Researcher: The target is the malonyl-CoA:ACP transacylase domain of spyA, a non-reducing polyketide synthase from Aspergillus fumigatus. The site spans several helices, strands and adjoining loops.

The target sequence is YEGSSLLRSHIDECDKILREMGLRGLIAFLFDQQPIEDVVLLHCLFFSLQYACAAAWLDAGLPVQRVIGHSIGQFTAMCISGVTTLADTLKIVAGRARLIQQKWAKERGCMLAIEVDRQGALELARSVPGHKIEVACFNGARNHVLVGTEVAIQTLEAKTSCKTRRLKTTHGFHSELVDHWLDDYMALAQSITYATPIIPIETCSEGGSWKEFTPEMLPRHSREAVYFFDAISRVDKELGPCTWVE

The starting 74-residue minibinder is DELDRLTRSELLHEMVRVLRENIERWKRRYREALESGDPNSPPLREKFVALNEVPFVQSFEAIIKYKIRVFRAQ

Modelled complex:
């Protein structure tokens, strides 16, 4: 941080906005050795770091043709594309994380990466009677993420021969487990302003990217599966050969 | 892995180092392409997509390590 001006101004701006919102600053935690366990702080740091990296590329003059985000990265995409201001984006990220921290039920859920085709992933999600397992992410042709309760995922792991890996997530996102706070999230989403993007943005939505940004799209984004593979496939088809930067 | 031994500050420093290197490399290629006078030079025709991907992890250090690996591959 001290030895680099590449990200400093962008991180300082995020820190200032969070302090003005009454939250703890970010800067001390960049150099702290202690584990970061506060979900609000963690998500704000994720966003701020990702935003600063993207802003550094834009400062250098990189001609970006499209912005795309995966899950929490969607907020960075919205900010960089101009749909939301930095302040409003930080408000949403911090507010959403607070809802997760305060309103999530006792069952946090479990997320499981699985290596199988899409049809196989859908069949596996249905393969545990009495338990609801959903596809949280369609990340590639043979790369998907399932989500459900700990018991449901444990049962699936025991019976499948597919290659699997538990994800080290705090919560089971993109599932019915988020339903408890979606109404409060809708109120938060209504509190900010949505503009027309200045850089075209690709959302990871089923059947196509969002044509218009409205407050109800944020709860839908958190509840619905991430169609990442579909989104990158659409961009590849539309732009042809392109270079992906993070 | 060598990254597992680094402190948060050391990880951030390495991430910034690689990112700066990538940006400076692109700027050199772009400037040289402009000076060549060929409007079809690859750096002038290249299309860029900003990708904002965060792995499902629960630590700040894990995100920094992920970005270092991605930047090194660029």
């Amino acid at each position: 941080y001290e030895g680099s001006s590449l990200l400093r101004s962008h991180i300082d701006e995020c820190d200032k906005i969070l302090r003005e919102m009454g939250l703890r600053g970010l800067i001390a935690f960049l150099f702290d050795q202690q584990p970061i366990e506060d979900v609000v702080l963690l998500h704000c740091l994720f966003f701020s770091l990702q935003y600063a990296c993207a802003a550094a590329w834009l400062d250098a003059g990189l001609p970006v043709q499209r912005v795309i985000g995966h899950s929490i990265g969607q907020f960075t995409a919205m900010c960089i594309s101009g749909v939301t201001t930095l302040a409003d984006t930080l408000k949403i990220v911090a507010g959403r994380a607070r809802l997760i921290q305060q309103k999530w039920a006792k069952e946090r859920g479990c997320m499981l990466a699985i290596e199988v085709d899409r049809q196989g992933a859908l069949e596996l999600a249905r393969s545990v009677p009495g338990h609801k397992i959903e596809v949280a992410c369609f990340n590639g042709a043979r790369n998907h993420v399932l989500v459900g309760t700990e018991v449901a995922i444990q049962t699936l792991e025991a019976k499948t021969s597919c290659k699997t890996r538990r994800l080290k997530t705090t919560h089971g996102f993109h599932s019915e487990l988020v339903d408890h706070w979606l109404d409060d999230y809708m109120a938060l989403a209504q509190s900010i302003t949505y503009a027309t993007p200045i850089i075209p943005i690709e959302t990871c939505s089923e059947g196509g990217s969002w044509k218009e940004f409205t407050p109800e799209m944020l709860p839908r984004h958190s509840r619905e599966a991430v169609y990442f593979f579909d989104a990158i496939s659409r961009v590849d088809k539309e732009l042809g050969p392109c270079t992906w930067v993070e | 892995d060598e990254l597992d031994r680094l402190t948060r500050s050391e990880l951030l420093h390495e991430m910034v180092r690689v990112l700066r290197e990538n940006i400076e490399r692109w700027k050199r290629r772009y400037r040289e392409a402009l000076e060549s006078g060929d409007p079809n030079s690859p750096p002038l025709r290249e299309k860029f997509v900003a990708l904002n991907e965060v792995p499902f992890v629960q630590s700040f250090e894990a995100i920094i390590k992920y970005k270092i690996r991605v930047f090194r591959a660029q």

Modeller: All structures and binding changes here are computed predictions, not observations. The binder lays two helices against the target and pairs a strand with the target's strands.

Researcher: Tell me what the binder substitutions R8→Y and V54→Y do to affinity.

Modeller: They leave predicted affinity about unchanged. In the first helix, R8 hydrogen-bonds to the backbone of target F29, D32 and Q34, whereas tyrosine bonds to that of target L30. In the loop after the strand, Y54 keeps valine's contact with target I72 and adds F46 and S71. Gains and losses may cancel, and the starting design remains the parent sequence.

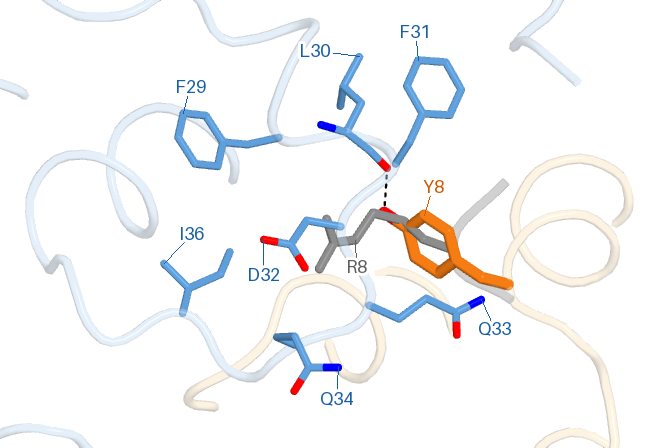
Binder R8→Y is shown with the old side chain gray, the new one orange, and target residues including F29, L30, D32 and Q34 blue. Here and below, any dashes link polar atoms that lie close in one sampled model; the description keeps to bonds found in a majority of the models.

Researcher: Is N52→A with F56→Y a gain-of-affinity pair?

Modeller: No, modelled affinity is essentially unchanged, so neither is kept. On the strand, A52 loses asparagine's contact with target Q50 but preserves the backbone pairing with I68 and H70. Loop residue Y56 gains hydrogen bonds to target H70 and N139 while giving up S71, M111 and C137, perhaps an even trade.

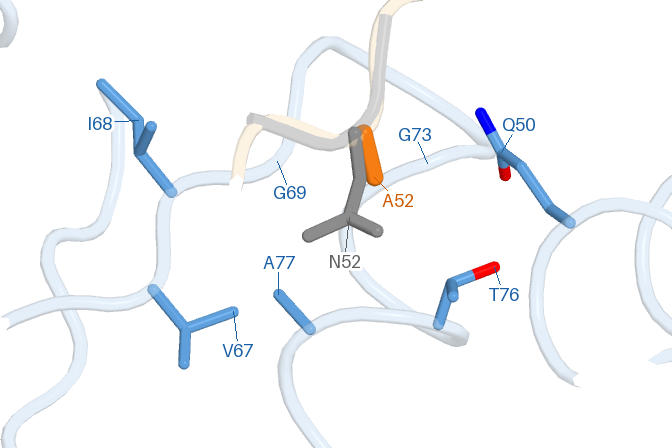
Binder N52→A is shown among target residues including Q50, I68, G73 and T76.

Researcher: Where does the candidate with T7→Q and M15→V stand relative to the parent sequence?

Modeller: Level with it in predicted binding, and the parent stays. Loop position 7 meets target Q33 either way. In the first helix, M15 rests against target L49 and C53, while the shorter valine only grazes L7 and C53. That suggests methionine's reach contributes little here.

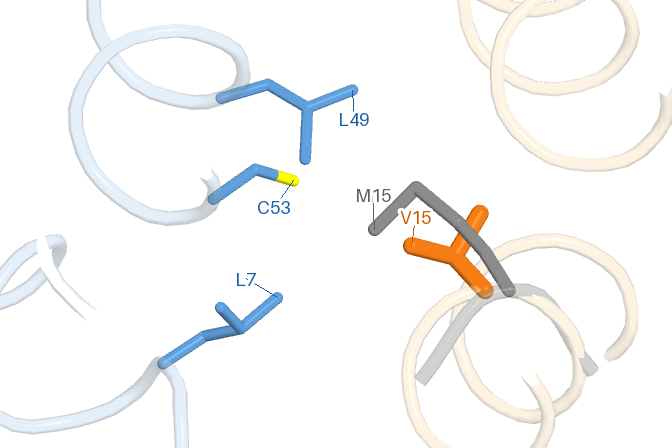
Binder M15→V is shown beside target L7, L49 and C53.

Researcher: Would N52→P with E53→I make a stronger or a weaker candidate?

Modeller: Neither; it is predicted to be equivalent and is set aside. Both positions lie on the strand. Proline has no backbone NH and loses the hydrogen bonding to target I68, but adds contact with V67, G69 and A77. I53 removes a negative charge near target E246 and lies against that residue and F228. One change could be offsetting the other.

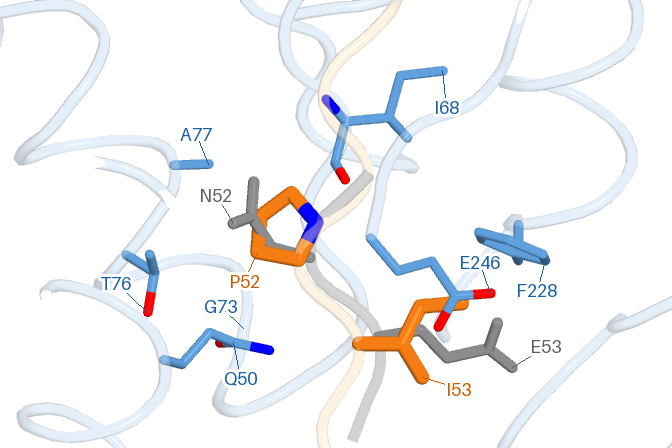
Binder N52→P and E53→I are shown with target residues including Q50, I68, F228 and E246.

Researcher: Tell me what T7→Q with K47→A does to affinity.

Modeller: It lowers predicted affinity sharply, so the parent stands. K47, at the start of the strand, pairs with target T243, touches C242 and hydrogen-bonds to the backbone of L239. The candidate cannot be placed reliably, so its contacts are unknown. Since Q7 is tolerated alongside V15, losing the lysine is the likelier cause.

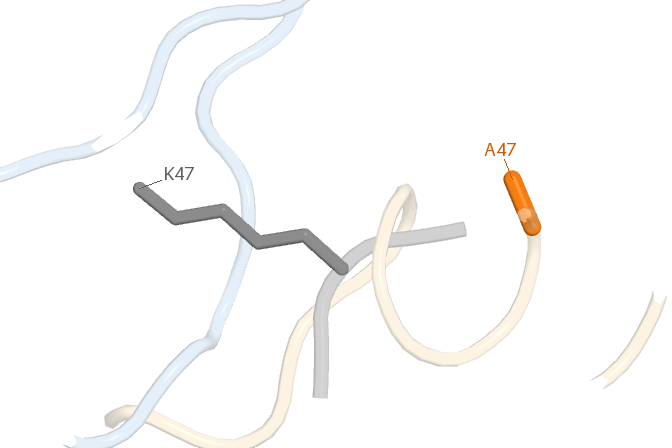
Binder K47→A is shown with the parent superimposed on the candidate's pose.

Researcher: Do K47→L, I63→V and Y66→K together gain affinity?

Modeller: No, they greatly reduce computed affinity and are dropped. In the parent's second helix, I63 touches target F46 and Y66 only brushes target E246. Again there is no trustworthy arrangement to inspect. Replacing K47 is common to both setbacks, which points toward the lysine without isolating it.

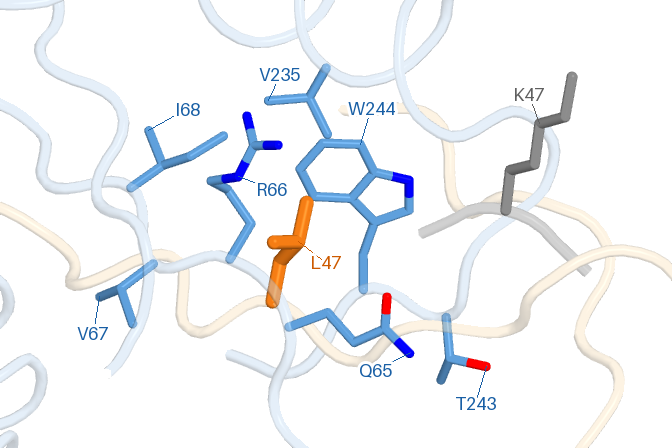
Binder K47→L is shown near target residues including Q65, R66, T243 and W244, with the parent superimposed on the candidate's pose.

Researcher: Where does N22→F with L51→E stand against the parent sequence?

Modeller: Far behind in predicted binding, so neither carries forward. N22 in the first helix touches target W57, and L51 on the strand sits against target I68, F228 and E246. The new placement is too uncertain to read. Putting a carboxylate among nonpolar groups and beside another glutamate is plausibly costly, though the bulk of F22 may also matter.

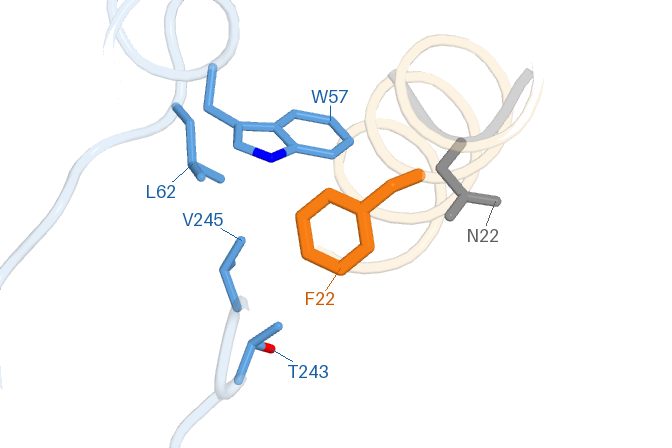
Binder N22→F is shown with target W57, L62, T243 and V245.

Researcher: Would A50→M, F56→L and Q58→N make a stronger or a weaker candidate?

Modeller: Stronger, the prediction says, and this becomes the parent sequence. On the strand, A50 touches target V67, while methionine extends to A54, W57, L58 and V64 with the backbone pairing intact. In the loop, L56 retains only target M111 and L167, and N58 keeps the backbone bond to target K168 but loses T170. Since the loop sheds contacts, filling the hydrophobic pocket around position 50 is the most plausible benefit, though it is not isolated.

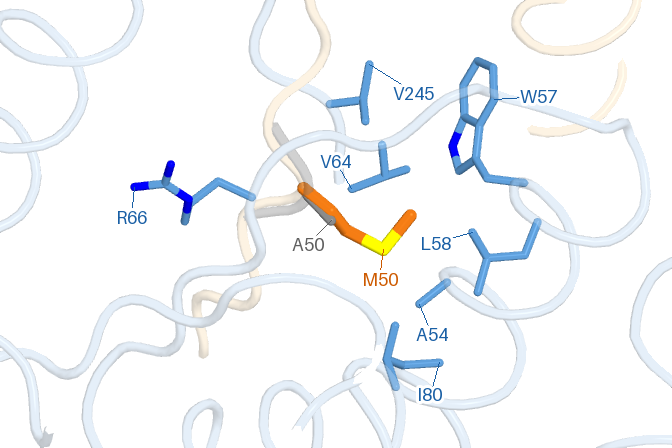
Binder A50→M is shown among target residues including A54, W57, L58 and V64.

Researcher: Tell me what L56→F with F60→L does to affinity.

Modeller: It raises modelled affinity, and both are kept. The restored ring at 56 reaches target H70, S71, C137 and F173 as well as M111 and L167. In the second helix, L60 holds on to target I36 and L45 but loses L30, F46 and L49. The broader aromatic contact at 56 may outweigh that loss, or leucine may fit better in ways the contacts do not show.

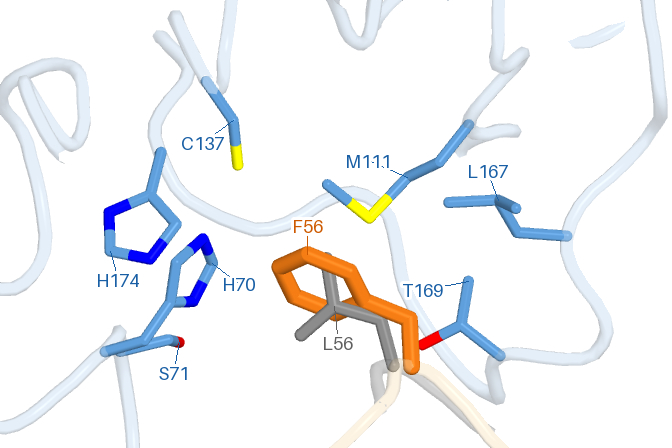
Binder L56→F is shown with target residues including H70, S71, M111, C137 and L167.

Researcher: Is E53→I with I63→F a gain-of-affinity pair?

Modeller: Yes, predicted affinity improves, and both join the parent sequence. I53 keeps glutamate's contacts with target Q50 and H70, adds F228, and replaces a likely repulsion from E246 with packing. The larger F63 spans target F46 and L49, where isoleucine reaches only F46. Because I53 brings no net gain alongside P52, the benefit may come from F63 or depend on the residue at 52.

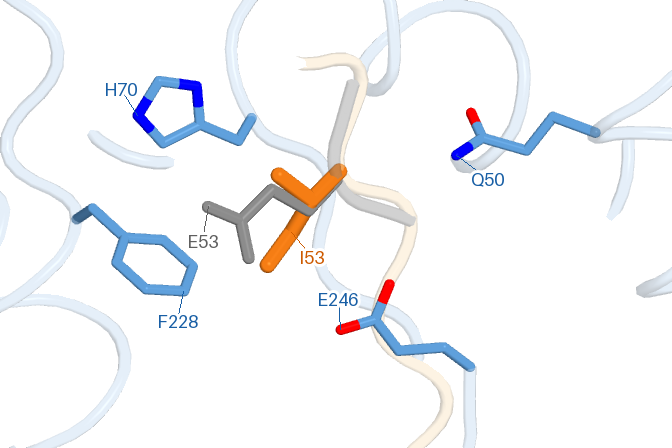
Binder E53→I is shown with target Q50, H70, F228 and E246.

Researcher: Where do N22→R, F56→Y and N58→D put the candidate relative to the parent sequence?

Modeller: Slightly behind in computed binding, so none is adopted. R22 still leans on target W57, and D58 keeps the backbone bond to target K168 without forming a salt bridge. Y56 loses target S71, F173 and H174. That might explain the dip, although tyrosine is tolerated in the earlier pairing with A52.

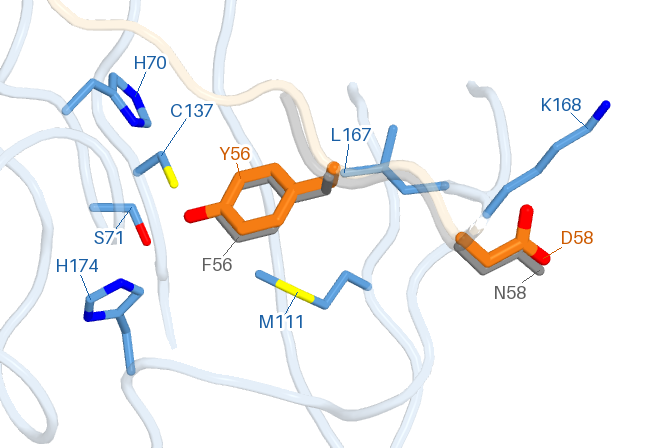
Binder F56→Y and N58→D are shown with target residues including H70, S71, K168 and H174.

Researcher: Would W26→F, N52→L and V70→I bind more strongly or more weakly?

Modeller: Neither; expected binding is about the same, and the parent stays. In the first helix, F26 loses target A60 but keeps W57 and G61 through P63. L52 trades a hydrogen bond to target I68 for packing against Q50, V67 and A77, with the backbone pairing preserved. Position 70, in the second helix, meets target E246 either way.

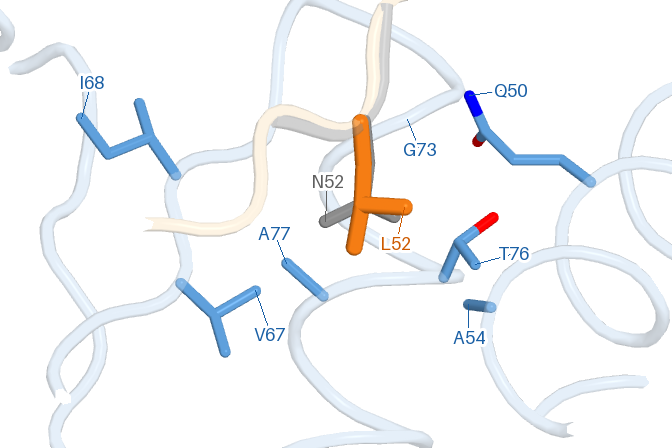
Binder N52→L is shown among target residues including Q50, V67, I68 and A77.

Researcher: Tell me what M50→F with V54→L does to affinity.

Modeller: It lowers predicted affinity, so both are discarded. In the current parent, M50 touches target A54 and V64. Phenylalanine adds target W57, L58, L62, V67, I80 and V245, while L54 meets target F46 and I72 just as valine does. However, binder V49, L51 and I53 lose contact with target V235, W244 and H70, respectively. The rigid ring may overfill the pocket and nudge the strand, though L54 could share responsibility.

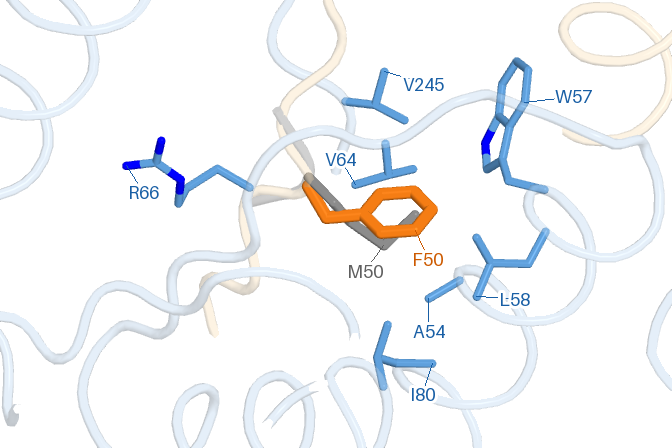
Binder M50→F is shown among target residues including W57, V64, I80 and V245.

Researcher: Do L12→Y, M50→L and A62→D together gain affinity?

Modeller: Yes, modelled affinity improves greatly, and all three are kept. In the first helix, Y12 retains leucine's contact with target L30 and adds Y1, I11 and L49. L50 reaches target W57 and V245 as well as A54 and V64, with less bulk than phenylalanine. In the second helix, where A62 has no lasting contact, D62 forms a salt bridge with target K168. Each could help, but their shares cannot be separated.

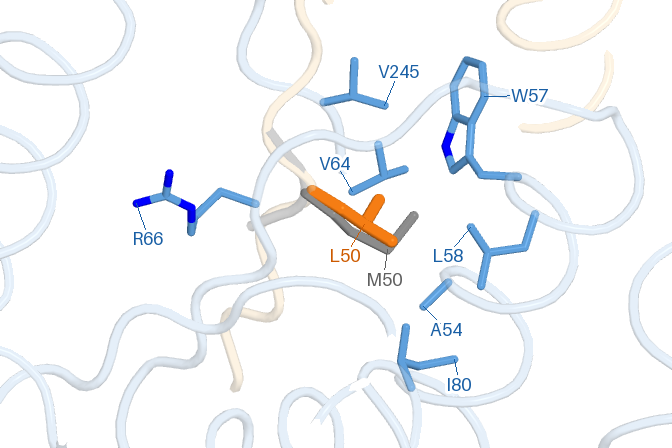
Binder M50→L is shown among target residues including A54, W57, V64 and V245.

Researcher: Which candidate ranks highest overall?

Modeller: That last one, which has a confidently modelled interface and is predicted to bind far better than the start. It carries L12→Y, A50→L, E53→I, Q58→N, F60→L, A62→D and I63→F.

Its sequence is DELDRLTRSELYHEMVRVLRENIERWKRRYREALESGDPNSPPLREKFVLLNIVPFVNSLEDFIKYKIRVFRAQ

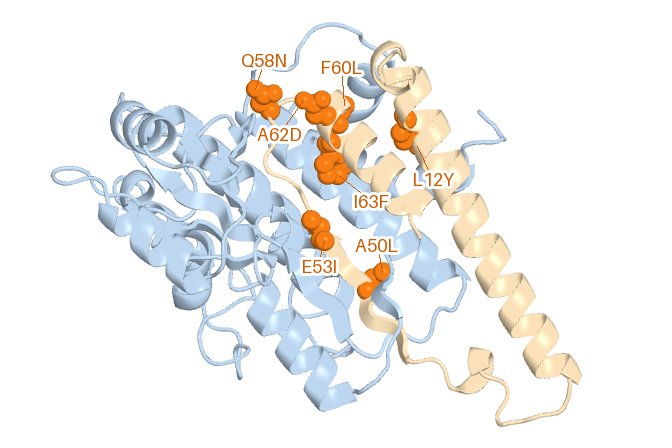
The whole final complex is shown with the target pale blue, the binder pale orange, and side chains that differ from the start as orange spheres.

Researcher: What does this target want from a binder?

Modeller: The predictions favor a binder strand at 47 to 53 that pairs with the target's backbone, with lysine at 47, a medium aliphatic side chain such as leucine at 50, and nonpolar residues at 51 and 53. Position 52 appears permissive. Around the strand, they favor aromatics at 12, 56 and 63, and an acid at 62 facing target K168. Binder L19, I23 and W26 supply a hydrophobic face against target W57.

These preferences are inferred from grouped substitutions. With that caution, the predictions argue against replacing binder K47, placing an acid on the strand near target E246, or crowding position 50 with an aromatic ring.